The starting design was an 80-residue minibinder that sat against its target, a GIY-YIG domain-containing protein from Desulfovibrionaceae, using its first and third helices and a loop.

Target sequence: MSITIAGYPAEGPYTSTDDLEDRSGVYTILTRKDATEKWTVLDVGESKGLKSRVETHDRAGCWSRHSRGILGCAPHYTPNKQQAGRKEIEQAIRAKYNPACGER

Starting binder sequence: QKKKKLKMKAADLAILKKAAKKILAAYKKGGKKEVKKMGKFDKIMAINYLRVTAGIDIDLDDDDDNDDFNDELIKALKAA

A model of the two together, with the target as the first chain:
Amino acid sequence: MSITIAGYPAEGPYTSTDDLEDRSGVYTILTRKDATEKWTVLDVGESKGLKSRVETHDRAGCWSRHSRGILGCAPHYTPNKQQAGRKEIEQAIRAKYNPACGER
Amino acid sequence: QKKKKLKMKAADLAILKKAAKKILAAYKKGGKKEVKKMGKFDKIMAINYLRVTAGIDIDLDDDDDNDDFNDELIKALKAA
Repeated sequence: MSITIAGYPAEGPYTSTDDLEDRSGVYTILTRKDATEKWTVLDVGESKGLKSRVETHDRAGCWSRHSRGILGCAPHYTPNKQQAGRKEIEQAIRAKYNPACGER
Repeated sequence: QKKKKLKMKAADLAILKKAAKKILAAYKKGGKKEVKKMGKFDKIMAINYLRVTAGIDIDLDDDDDNDDFNDELIKALKAA
């Protein structure tokens, strides 16, 4: 029920957004073909309303195209951080994994 | 020959099937309108269920809250 992403503790990964809380945090979108494979990072972002952000995300099409099996979301909640602090975490995860989605 | 379960373990297929069932249950409860409200996560997992079990690929693009996408998804899931 927990995972470490770029040194940050995260919950899940969850295969349903029902398990997400609408709190401040950094969300990592993950995929794997099946339970015998390690998770691959597809996307990362930040929001002060994490659940709402993931449920209405404008990159869901990218997630669908790159997901060939199980999709998961691993939230790292940040109750004491503003957007700048959340973006710092987001950028650290993006730099480590270079995800397929969200790159400009 | 099309033994689709040979390519994915039963436990993982059950996760995908659960998402597919959630879509169909929403349809039974309140029609296409209820399906439209559902989050993209469940829809992607249901698409993956169709990919694995039927070889069907439904395109989810960035603005596909439209009726055509949801109609296609529902139709394919009902046939599976």

On the binder's third helix, F41, I44 and M45 gathered around target L71, while N48 and R51 made hydrogen bonds around target S67. From the first helix, D12, I15 and L16 lay against target I70, and K22 paired with target D18. Binder L60 rested on a target helix. The structures and effects on binding described here were all computed, not measured. Residues belong to the binder unless marked as the target's.

The first variant combined F41→A and R51→Q. F41 had nestled among target T15, T17, V54, L71, G72 and C73, and R51 had hydrogen-bonded to the backbone of target S64 and S67. In terms of predicted binding, the pair made the binder far inferior to the starting design. The variant could not be placed reliably on the target. Losing the broadly engaged aromatic ring was a plausible cause, although this variant could not separate the two mutations.

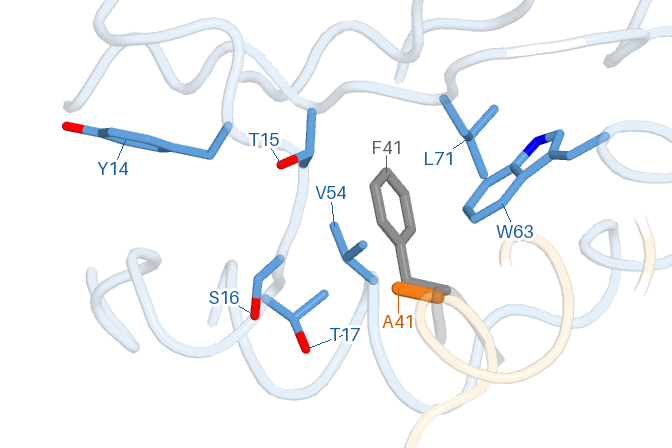
F41→A laid onto the earlier pose beside target T15, T17, V54 and L71, with the old side chain gray, the new one orange and target residues blue. Here and below, any dashes link polar atoms that lie close in one sampled model; a bond that most other predictions lack is treated as absent in the text.

L16→K and K22→E changed a leucine that touched target I70 and a lysine that formed a salt bridge with target D18. Together they were predicted to be binding-neutral, and the starting design stayed. K16 still reached target I70, probably through its hydrocarbon stem, while E22 had no lasting partner. New salt bridges from D12 to target R32 and from D57 to target R68 may have offset the lost one.

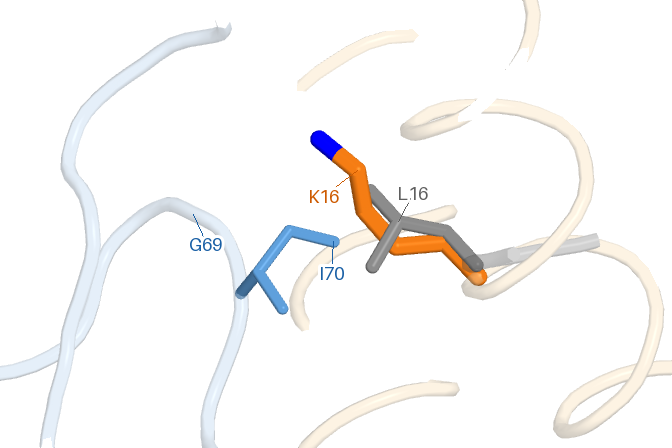
L16→K beside target G69 and I70.

L6→M altered a loop residue that had no regular contact with the target. The binder with this mutation was expected to match the starting design. Methionine found no partner either, so the exchange of one hydrophobic side chain for another probably left the interface undisturbed.

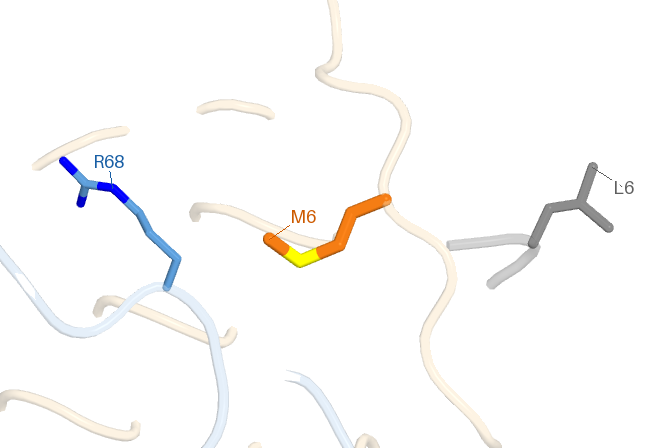
L6→M and target R68, with the old binder laid onto the new pose.

R51→W replaced the arginine that bonded to the backbone of target S64 and S67 and lay near the positive target R68. As modelled, the variant looked like neither a better nor a worse binder than the starting design. Tryptophan made no stable contact, while K22 gained a hydrogen bond to target S16. The arginine thus seemed dispensable, pointing to F41→A as the likelier cause of the earlier loss.

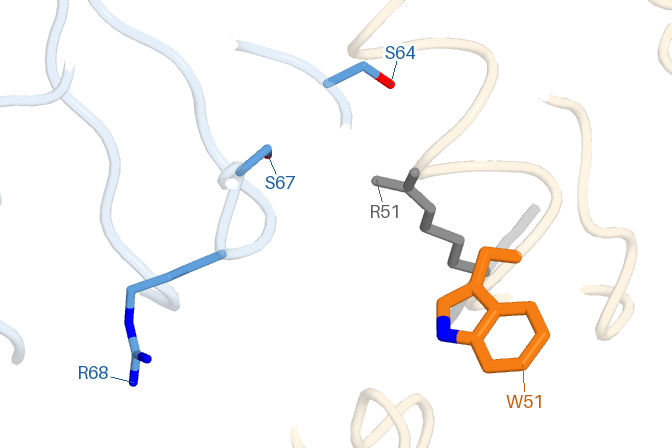
R51→W beside target S64, S67 and R68.

K9→R came with M45→G. K9 had only grazed target T36, whereas M45 had lain against target I70 and L71. With both applied, predicted binding was maintained, and neither was kept. Glycine gave up the methionine's contacts, but R9 reached target A35, F41 reached target I29, and D12 paired with target R32. Either these additions compensated or M45 contributed less than its position suggested.

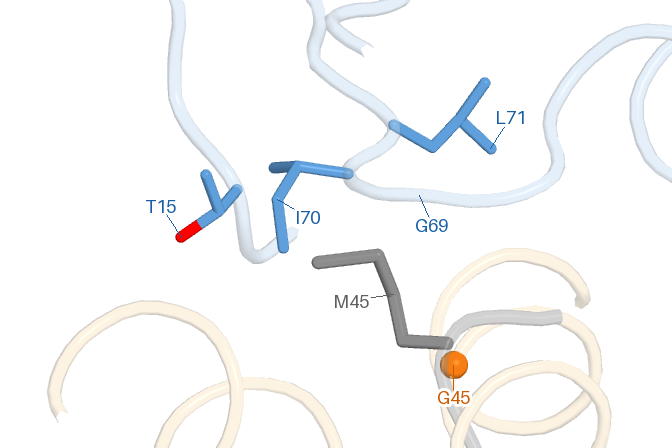
M45→G beside target T15, G69, I70 and L71.

D12→E and D63→G changed two aspartates. D12 had touched target D34 and I70 and hydrogen-bonded to the backbone of target A35, while D63, in a loop, had no steady partner. The computed effect on binding was favorable, and this variant became the best design so far. E12 kept the same contacts, G63 formed a backbone-to-backbone hydrogen bond with target D58, and K9 settled against target D34. Either glutamate's longer reach or the new loop contact could have helped.

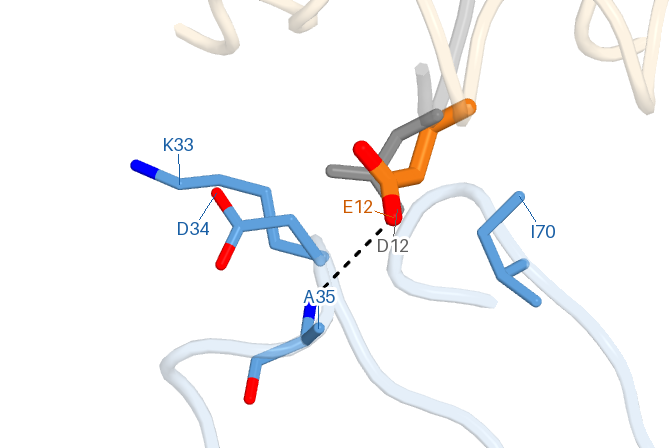
D12→E beside target K33, D34, A35 and I70.

On that new background, L60→D replaced the loop leucine that covered target A60, G61 and S64. For binding the target, the mutation was predicted to make the binder inferior to the best design so far. Aspartate hydrogen-bonded to target S64 but lost the packing. A short, charged side chain was probably a poor cover for the small alanine and glycine of this target helix.

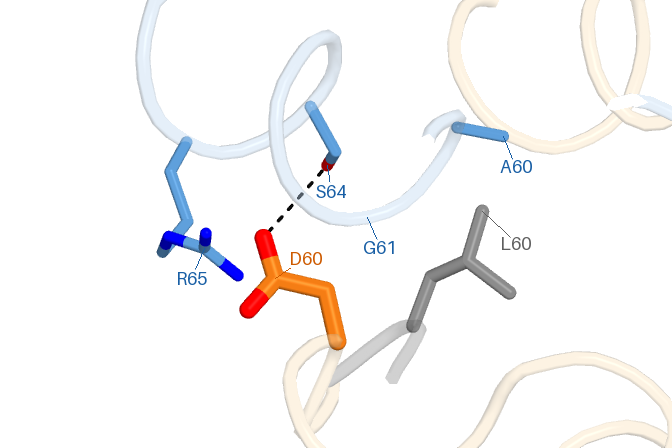
L60→D beside target A60, G61, S64 and R65.

G39→S added a side chain just before the third helix, where glycine had only brushed target E55. The binder with G39→S was predicted to outbind the best design so far by a wide margin, and the mutation was carried forward. Serine hydrogen-bonded to target T17 and fitted against target T17 and E55. Nearby, K40 gained contact with target T56, and F41 with target V54 and W63. The small hydroxyl side chain seemed to fill a polar gap and seat the start of the helix more closely.

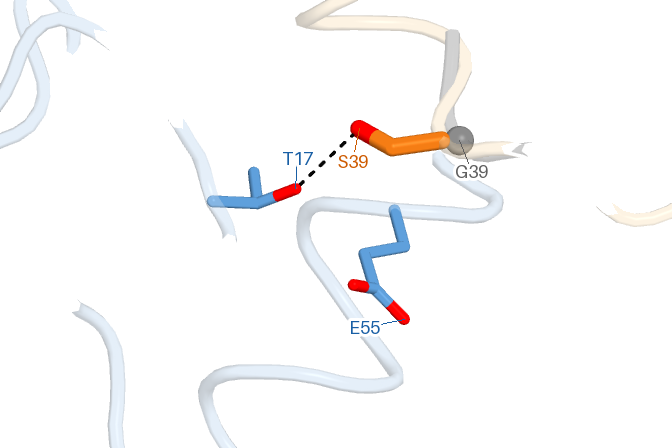
G39→S beside target T17 and E55.

I47→L changed a third-helix residue that made only glancing contact with target S64. It was a predicted gain for binding and joined the best design so far. Leucine touched target S64 just as lightly, so its own contacts did not explain the result. Elsewhere, K40 gained packing against target E55 and a hydrogen bond to the backbone of target T56. Leucine generally suits a helix better than the beta-branched isoleucine, which may have helped indirectly.

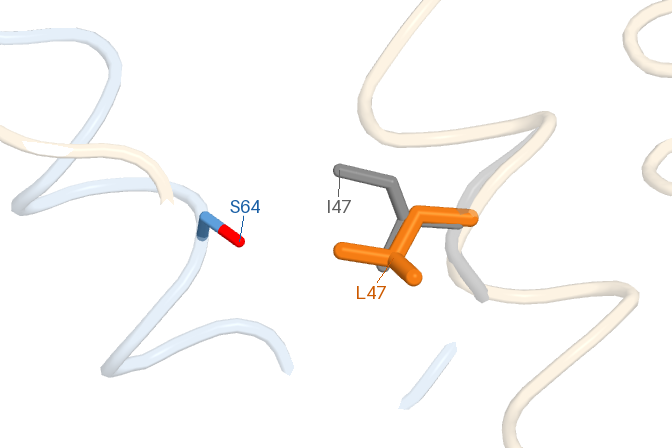
I47→L beside target S64.

K9→Y replaced the loop lysine that now rested on target D34. In the prediction, the variant looked no stronger or weaker a binder than the best design so far, and K9 stayed. Tyrosine held no steady contact, and M8 came away from target G69, which suggested that these loop contacts mattered little.

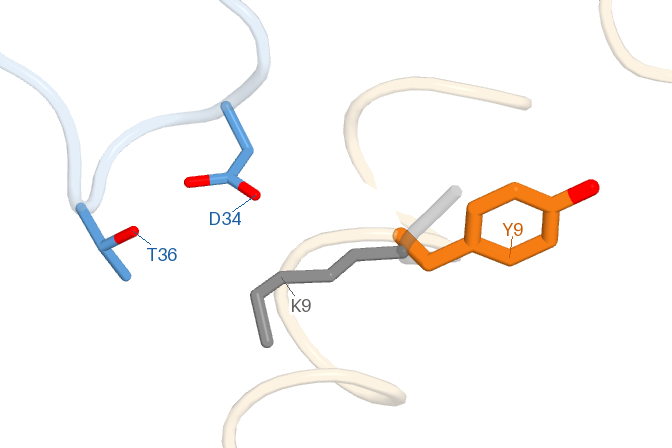
K9→Y beside target D34 and T36.

G63→N put a side chain on the glycine whose backbone bonded to that of target D58. With it applied, binding was expected to be maintained, and glycine was retained. Asparagine kept the bond and added packing against target D58, while K40 lost its bond to target T56. A contact made through the backbone apparently left some freedom in the choice of side chain.

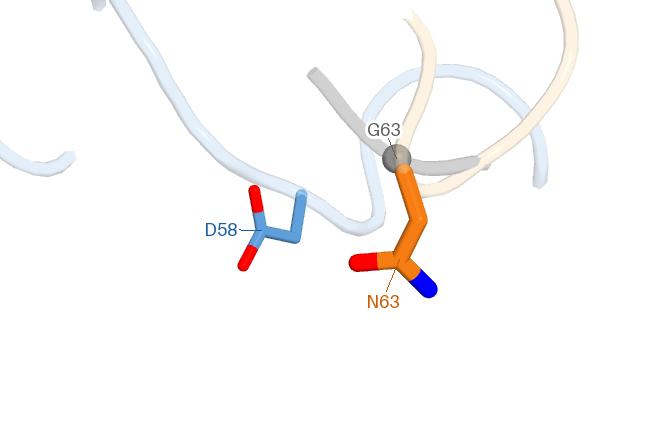
G63→N beside target D58.

M45→N and L60→N made two hydrophobic positions polar. M45 had touched target T15, I70 and L71, and L60 had covered target A60, G61 and S64. The modelled effect on binding was unfavorable relative to the best design so far. N45 hydrogen-bonded to the backbone of target T15 and L71 and still lay against the latter, while N60 kept target G61 and S64 but lost target A60. The new bonds may not have repaid the cost of taking amides out of water. Earlier results made position 60 the likelier culprit, though neither mutation was tested alone.

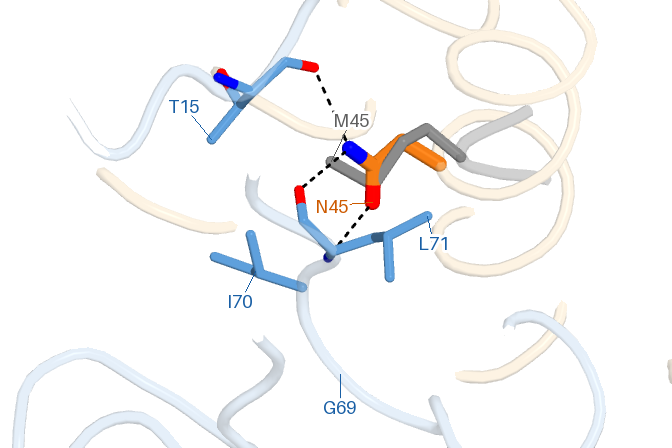
M45→N beside target T15, G69, I70 and L71.

K9→I and L16→F replaced residues that touched target D34 and I70, respectively. In terms of computed binding, they left the binder far inferior to the best design so far. I9 had no lasting contact. F16 lay against target G69 and I70, while M8 and N48 lost their packing on target G69 and M45 lost target I70. The bulky ring may have crowded out its neighbors. That reading fitted the earlier tolerance of a flexible lysine at 16 and of tyrosine at 9, but a role for I9 could not be excluded.

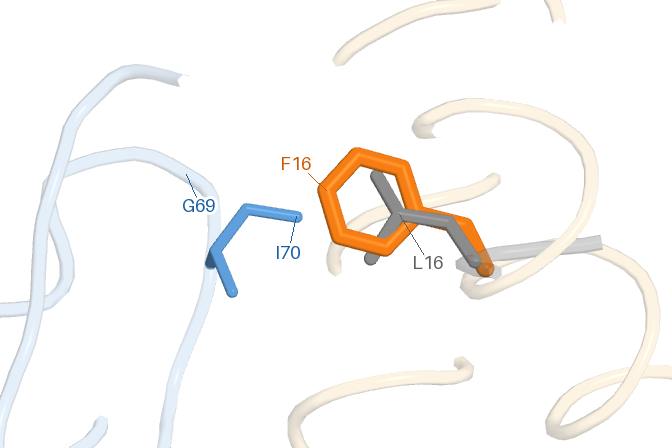
L16→F beside target G69 and I70.

G63→D restored the original aspartate where glycine bonded to the backbone of target D58. The mutation was binding-neutral in the prediction and was not adopted. The backbone bond survived even with the two negative side chains close together. Glycine therefore seemed unnecessary here, hinting that D12→E had mattered more in their shared gain, although the background had since changed.

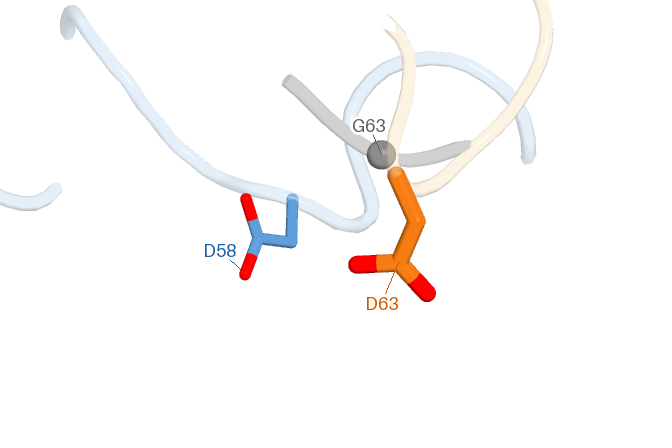
G63→D beside target D58.

D61→K reversed the charge of a loop residue that scarcely reached target G61. The binder with this mutation was computed to match the best design so far, which stayed unchanged. Lysine's contact was just as faint, and no other contacts shifted, so the side chain probably faced mostly solvent.

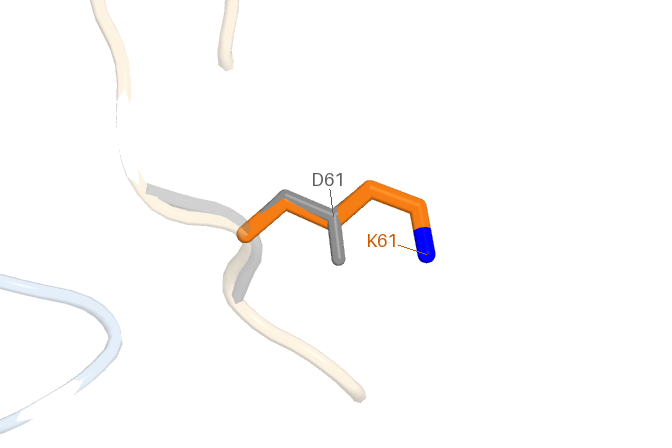
D61→K, with no target residue close enough to be drawn.

S39→L replaced the serine that hydrogen-bonded to target T17 and fitted against target T17 and E55. As modelled, the variant looked like a far worse binder than the best design so far. Leucine touched both residues but could not make the hydrogen bond. K40 also lost its backbone bond with target E55, and K22 its bond to target S16. Taken with the glycine result, this suggested a site suited to a small polar group, where extra bulk disturbed the neighboring backbone.

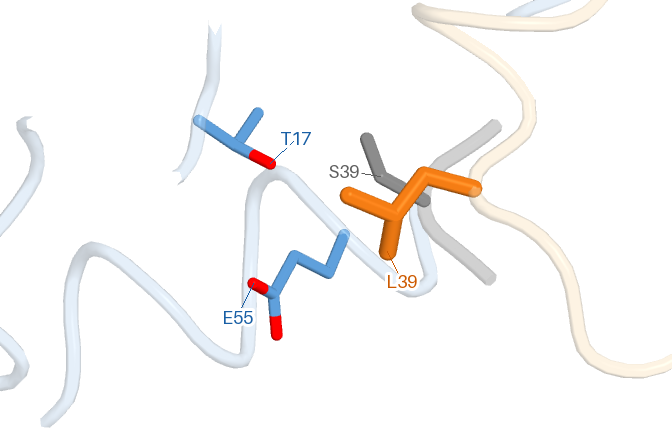
S39→L beside target T17 and E55.

F41→L changed the phenylalanine that lay among target T15, S16, T17, V54, L71, G72 and C73. With leucine in its place, predicted binding was reduced relative to the best design so far. L41 kept only target S16, T17 and L71, and the adjacent K40 and D42 lost hydrogen bonds to the target. Hydrophobicity alone seemed insufficient, as the pocket probably needed the ring's length and flat face.

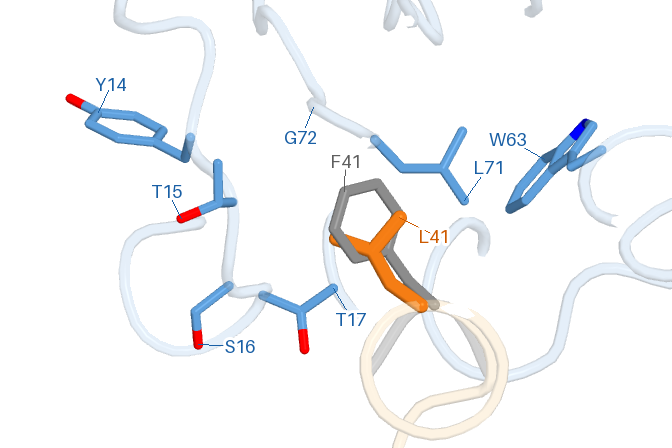
F41→L beside target T15, S16, T17, L71 and G72.

The best design overall was the one reached with I47→L, which also carried D12→E, G39→S and D63→G. It was predicted to bind far better than the starting design, with a confidently modelled interface.

Final binder sequence: QKKKKLKMKAAELAILKKAAKKILAAYKKGGKKEVKKMSKFDKIMALNYLRVTAGIDIDLDDGDDNDDFNDELIKALKAA

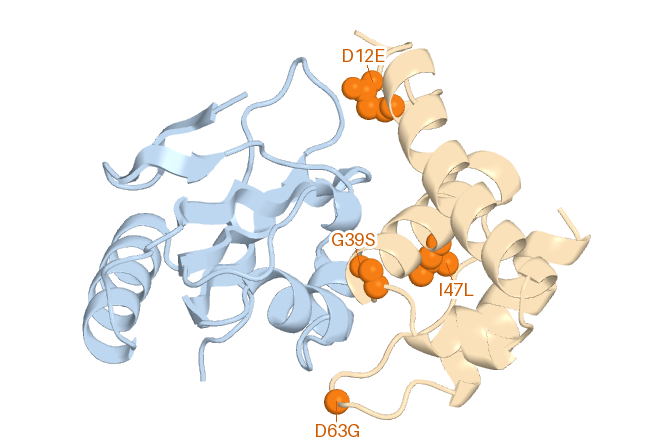
The final complex, with the target pale blue, the binder pale orange and the side chains that differ from the start as orange spheres.

Overall, the predictions favored an interface built around the start of the third helix, with phenylalanine at 41 filling the pocket between target T15, T17, V54 and L71, and a small serine at 39 bonding to target T17. They also favored hydrophobic leucine at 60 over target A60 and G61, leucine at 47 for apparently indirect reasons, and, less certainly, glutamate at 12. K40, D42, I44, N48 and D62 supplied further packing and polar contacts in the final model but were never varied.

Positions 6, 9, 22, 51, 61 and 63 each tolerated at least one substitution, as did 16 and 45 within paired mutations. The predictions argued against shrinking the ring at 41, placing a bulky hydrophobic residue at 39 or putting a short acidic one at 60. On the weaker evidence of paired mutations, they also disfavored an aromatic ring at 16 and asparagines in place of the hydrophobic residues at 45 and 60.